# Designing a minibinder for Type-5 uracil-DNA glycosylase

The target is Type-5 uracil-DNA glycosylase: MTDKSSSLEVDNIRQETTTALGELTGEIITCRNCARLVEHRERIGEVKRKSYADWDYWAKPVPSYGDPLAPLMALGLAPAAHGGNRTGRVFTGDSSATFLVKAMHEAGLANQPLSEHRDDGLQYHGVYVCAAVRCVPPQDRPTPEEQRTCLPYLVREMQLLPNLRVVLALGQIAFQAALRALTEIAGRRLRAKFGHGEVFRFEPGLPMLAACYHPSPRNTNTGRLSMEQLVETLRMAKRLSEEELAVRTGRA

The starting minibinder: MRKFTEEEKQQIVSMIEWLLSNKEFFAEVESDKEVKELSENILDDFFANDSDPERHELADALVKALTLDAIIALLENPSRENIEAFVEKMEQ

In silico complex, binder last:
Amino acid sequence: MTDKSSSLEVDNIRQETTTALGELTGEIITCRNCARLVEHRERIGEVKRKSYADWDYWAKPVPSYGDPLAPLMALGLAPAAHGGNRTGRVFTGDSSATFLVKAMHEAGLANQPLSEHRDDGLQYHGVYVCAAVRCVPPQDRPTPEEQRTCLPYLVREMQLLPNLRVVLALGQIAFQAALRALTEIAGRRLRAKFGHGEVFRFEPGLPMLAACYHPSPRNTNTGRLSMEQLVETLRMAKRLSEEELAVRTGRA
Amino acid sequence: MRKFTEEEKQQIVSMIEWLLSNKEFFAEVESDKEVKELSENILDDFFANDSDPERHELADALVKALTLDAIIALLENPSRENIEAFVEKMEQ
């Protein structure tokens, strides 16, 4: 009887979370708030890269993807012109995405190492994957104003994920976006300085913030971020998120 | 240091503008080493989908040229003219 009641509560929370995230996704994919980014994403979708000339580009804001009950969020800065802007799924179809999802699979966070298109069977386990800016920016450079304009979606996602305990930011700018979102939720200024592998704790009830170098070609081609380092960072973030979730029920 | 083409100079100017648009990160830096490390971290996103070795060479040149004094001067006067003057000095 009591076990049945607890199972029904988890099922209800899952259903409510899935519904709320679906509504937010509907708002995100129709967003036109940043005129410069709208123009750019749509132009790239019209022009295309020659090797993808036969694709029907997504050319819309790119929604988050992952486990609605995940204790871990992985946060990047923005979609790529011929990656997420082409495929319609975050971290799908570019070299940084290939490196990251391979590491996600090795760390036990994804069912497969490939992230090529929306119908390739990729499923995340225990992680929810986002970009802070949802539209591809010219030269991968969203303005501070565009970052601020898009931030409320990240805040809402963090608040809607009932089990969220750790945010892993991929790069300096994503780290700042996470810090700003957490600051808004906390209602007071939070301070943390980016360093690869660093973990920051704030007040109880707020997710921890972890930092990792972005898996860009600049970092991966130079060895500043190796596959082994990324896997170890993902495993650390996964462990922390699972441990924090297990502690949530009032243990002192 | 080699002479940069006009296209290369514009790329470096864009990198500096990106750093300066993220000026809050530099509020507590106290050394050339910290400036260089922070600049490298911020430039990572600039290159999220860019494997072109010439543009990475320009980023390396910029990071090498950035000192604590240089970033302070750029933050105090972020005008396009001052940024371009900094890039001209890099060719020396």

All structures and binding effects described here are computed predictions, and none have been measured.

## 1. What happens with W18T and N41H?

Predicted affinity falls sharply. In the starting binder, W18 on helix 1 nestles against target L77, R141, P142 and I173, while N41 on helix 3 hydrogen-bonds to target Q172 and R224. This candidate has no reliable modelled placement. Threonine probably covers too little of tryptophan's footprint, but either mutation could be responsible.

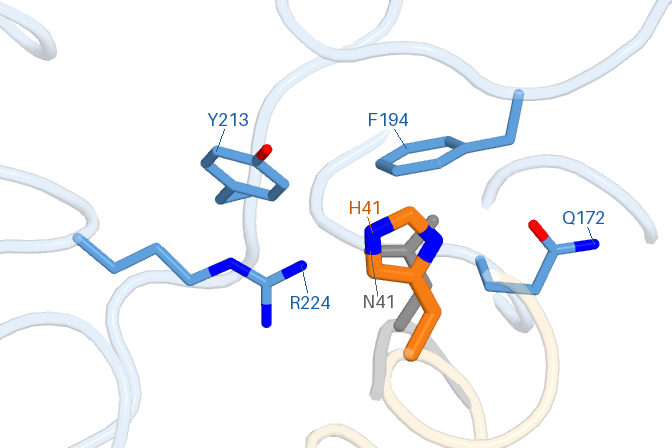
N41H near target Q172, F194 and R224, with the old side chain gray, the new one orange and target residues blue. Throughout, dashed lines are the polar contacts of just the one model drawn; the discussion ignores those that don't recur across predictions.

## 2. How do E17F and D44N fare?

The calculation disfavors them. Binder E17, on helix 1, has no lasting target contact, whereas D44 on helix 3 forms a salt bridge with target R224 and a hydrogen bond with N219. The mutant's position is too uncertain to explain the drop, and the starting sequence remains the working design.

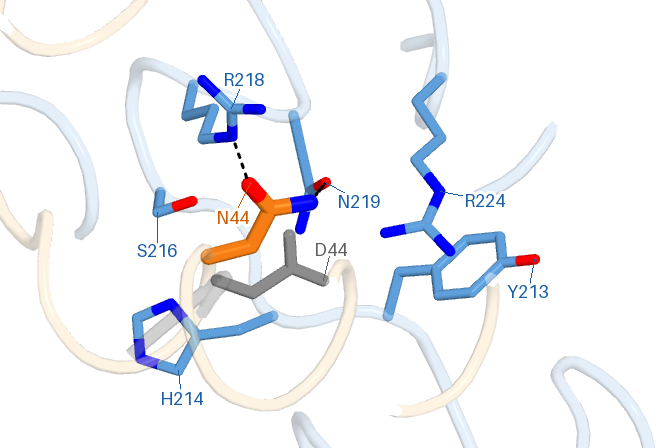
D44N beside target R218, N219 and R224.

## 3. What does D44W do?

Computed binding goes up, making this the working design. Binder position 44 gives up its salt bridge and hydrogen bond, and the tryptophan lies against target R218 and R224 instead. Arginine offers a flat, charged tip and a greasy stem, both plausible partners for a broad aromatic ring.

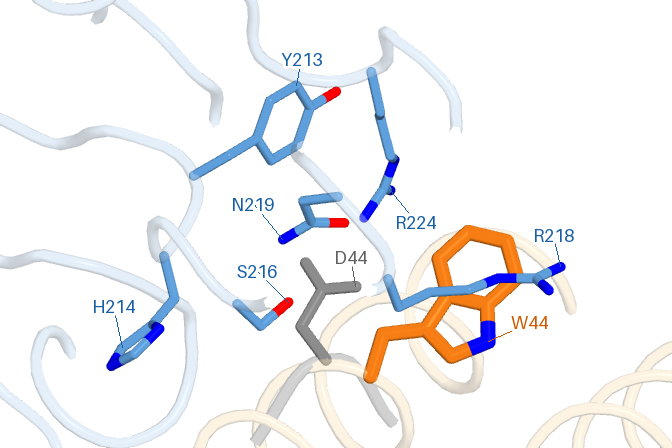
D44W among target R218, N219 and R224.

## 4. What about S14D with I42L?

The pair is strongly disfavored by the calculation and is dropped. In the working design, S14 on helix 1 hydrogen-bonds to target R141, and I42 on helix 3 touches target I173. No dependable complex emerges, so the added charge and the reshaped hydrophobic side chain both remain suspects.

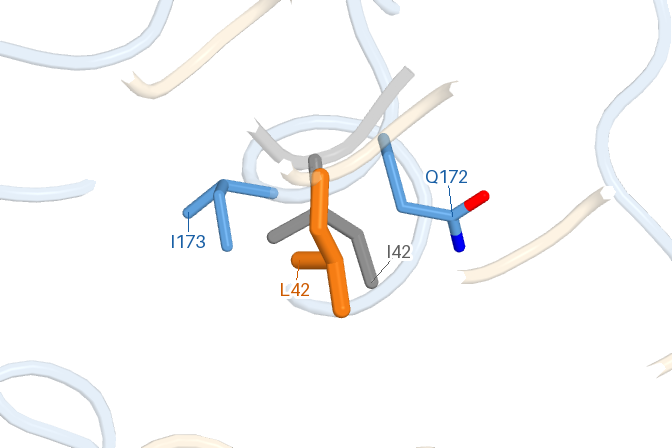
I42L next to target Q172 and I173.

## 5. Does D45H change anything?

Predicted affinity stays about level, and the working design stands. Binder D45, on helix 3, hydrogen-bonds to the target backbone at Q172 and I173 and touches G171 and H214. Histidine keeps only the H214 contact, while binder W18 and N22 gain hydrogen bonds elsewhere. The aspartate appears replaceable.

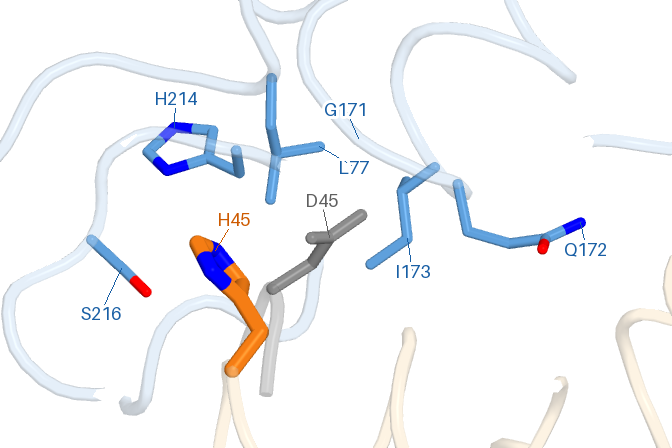
D45H near target G171, Q172, I173 and H214.

## 6. Where do Q11N and E28D lead?

Predicted affinity increases, and both mutations carry forward. Each shortens a side chain by one carbon. Binder position 11 still only grazes target R141, and now Q139 too, while loop residue 28 keeps its salt bridge with target R191.

Elsewhere, binder W18 gains a hydrogen bond to the backbone of target P142, and binder N22 one to target Q147. These may help, though they also appeared with D45H without a net gain.

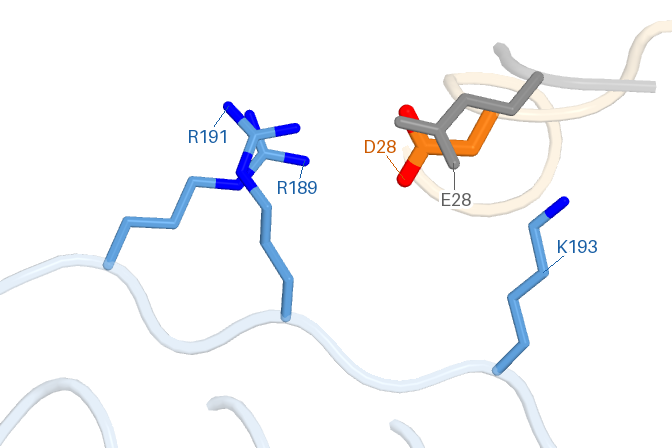
E28D with target R189, R191 and K193.

## 7. What comes of H56Y and L75I?

Computed binding goes down, so neither is kept. Tyrosine on helix 4 leans against target R218 just as histidine does, and position 75 on helix 5 has no steady target contact either way. The hydrogen bonds from binder W18 and N22 disappear, suggesting an indirect effect.

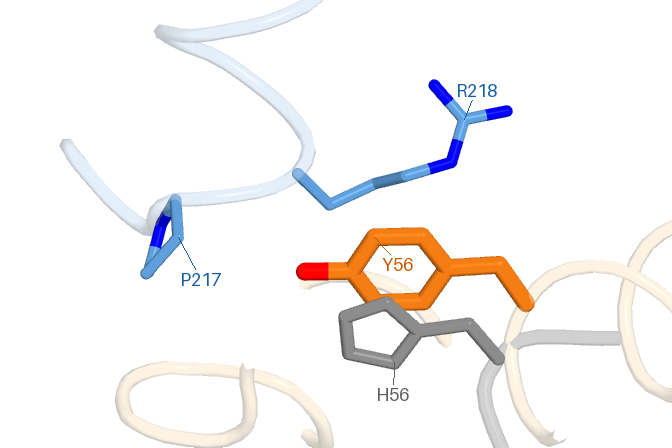
H56Y alongside target P217 and R218.

## 8. What is the effect of W18F?

Predicted affinity decreases steeply, and W18 stays. The binder's tryptophan covers target R141, P142 and I173 and hydrogen-bonds to the P142 backbone. Phenylalanine is smaller and lacks the ring NH, and the model cannot place this candidate with confidence. With only one residue changed, aromatic character alone looks insufficient here.

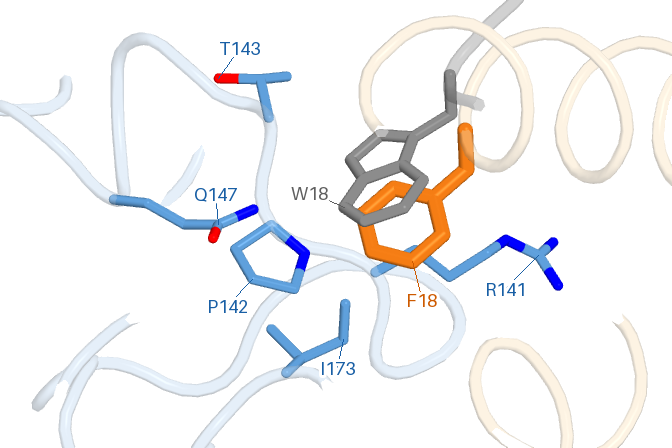
W18F by target R141, P142 and I173.

## 9. How about N22S and N49H?

The calculation strongly disfavors these loop mutations, and they are discarded. Binder S22 loses asparagine's hydrogen bond to target Q147, perhaps because it is too short, and W18 loses its bond to target P142. Binder H49 keeps the contact with target A80 and adds D140. The lost bonds may matter, but the mutations cannot be judged separately.

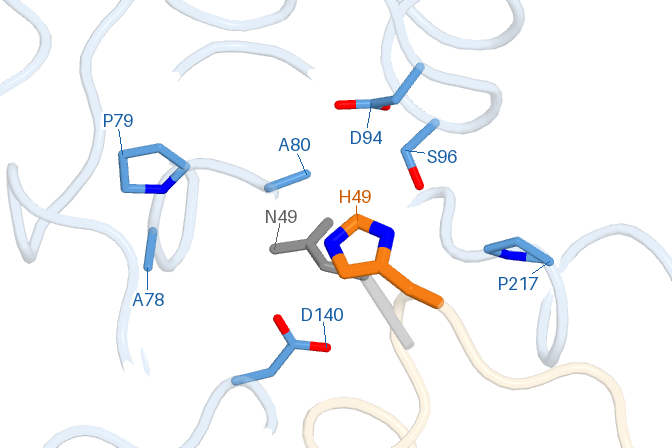
N49H near target A80, D140 and P217.

## 10. What does W44D do at this stage?

Computed binding goes down a long way, so tryptophan remains. The restored aspartate forms salt bridges with target R218 and R224 and a hydrogen bond with N219. Meanwhile, binder E40 loses its bridge to R224, and W18 and N22 lose their hydrogen bonds. Together with candidate 3, this suggests that covering these arginines with a ring is worth more than pairing their charges from position 44.

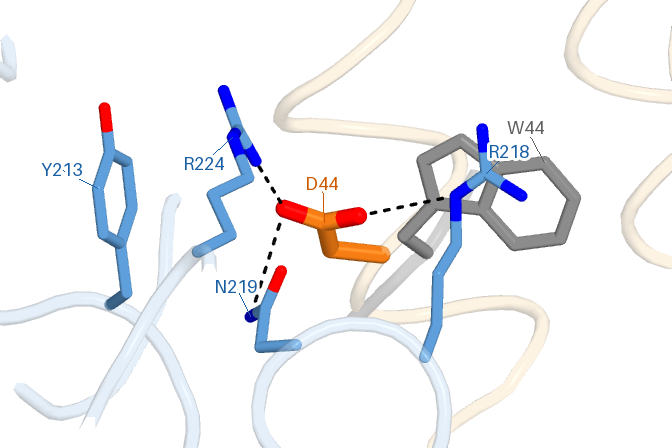
W44D amid target R218, N219 and R224.

## 11. How do F46K and R55L compare?

Predicted affinity decreases, leaving the working design as it is. On helix 3, binder F46 rests against target R141 and I173, whereas lysine contacts L77, D140 and H214. On helix 4, position 55 loses a faint touch with target Q139. A positive side chain may be a poor neighbor for R141, although the W18 and N22 hydrogen bonds also vanish.

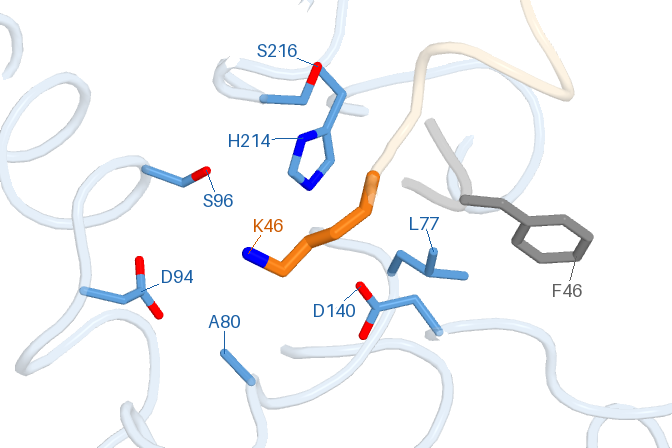
F46K near target L77, D140 and H214.

## 12. What follows from E40D?

This mutation is heavily disfavored by the calculation and is set aside. Binder position 40, on helix 3, keeps its salt bridge with target R224, and binder F25 even gains contact with target I173. Glutamate's extra reach may allow better geometry, but the contacts do not explain the loss.

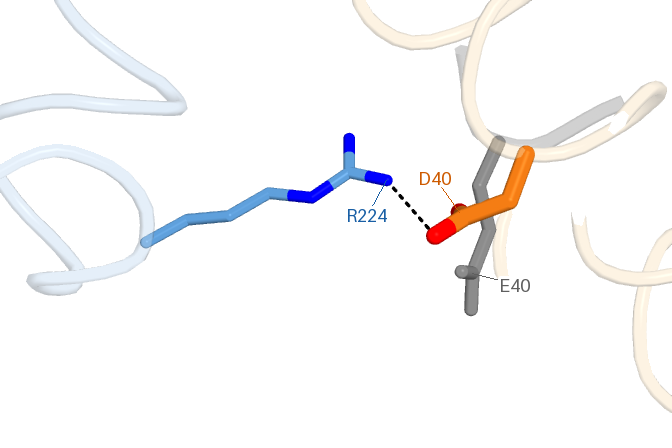
E40D and target R224.

## 13. What happens with W18Y and F46N?

Computed binding goes down, and the pair is not adopted. Binder Y18 still meets target R141 but loses P142, including the hydrogen bond, and I173. Binder N46 merely brushes target L77, Q139 and D140. Both positions give up nonpolar contact, so either could contribute.

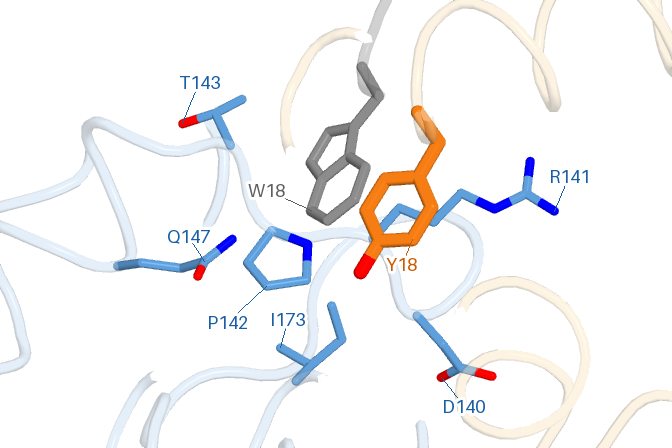
W18Y beside target R141, P142 and I173.

## 14. What do D45V and F46V bring?

Predicted affinity increases greatly, and this becomes the working design. On helix 3, V45 touches target H214 in place of aspartate's contacts around G171, Q172 and I173. V46 keeps target R141 and trades I173 for D140. Binder M15 now reaches R141, and F25 meets I173.

Compact nonpolar side chains may let the surrounding surfaces fit better and avoid the cost of stripping water from an aspartate. Neither valine is tested alone, so the credit belongs to the pair.

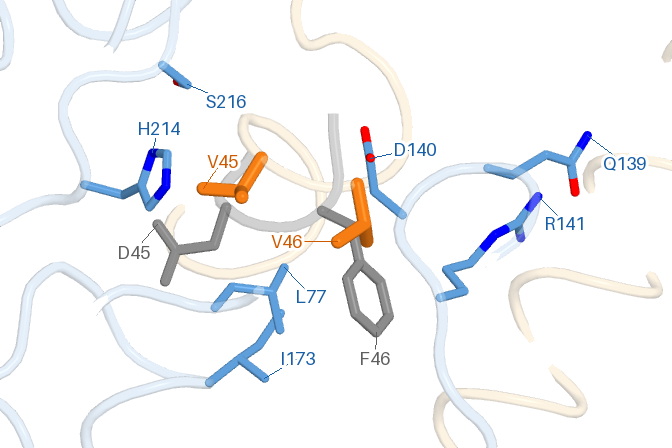
D45V and F46V near target D140, R141, I173 and H214.

## What does this target want from a binder?

Candidate 14 is the best overall. It carries Q11N, E28D, D44W, D45V and F46V, and its predicted binding is far stronger than at the start, with a confidently modelled interface.

Its sequence: MRKFTEEEKQNIVSMIEWLLSNKEFFADVESDKEVKELSENILWVVFANDSDPERHELADALVKALTLDAIIALLENPSRENIEAFVEKMEQ

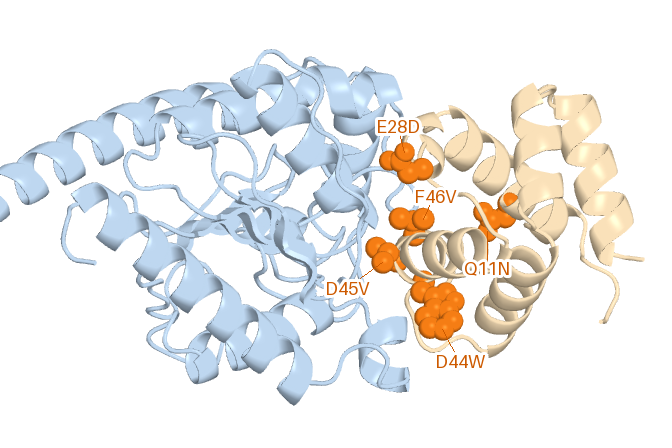
The final complex, with the target pale blue, the binder pale orange and side chains that differ from the start as orange spheres.

The predictions favor tryptophan at binder position 18, covering target R141, P142 and I173 while donating a hydrogen bond, and at 44, against target R218 and R224. They also favor small hydrophobic residues together at 45 and 46.

Polar contacts complete the modelled interface, though most are not tested individually. Binder N22 hydrogen-bonds to target Q147, and N41 to Q172 and R224. Acidic binder residues E24, D28, E34, E40 and D60 pair with target R180, R191, K193, R224 and R218, respectively.

The clearest things to avoid are phenylalanine at 18, aspartate at 44 and shortening glutamate 40. Threonine or tyrosine at 18, and lysine or asparagine at 46, are also disfavored by the calculation, but are seen only alongside other mutations.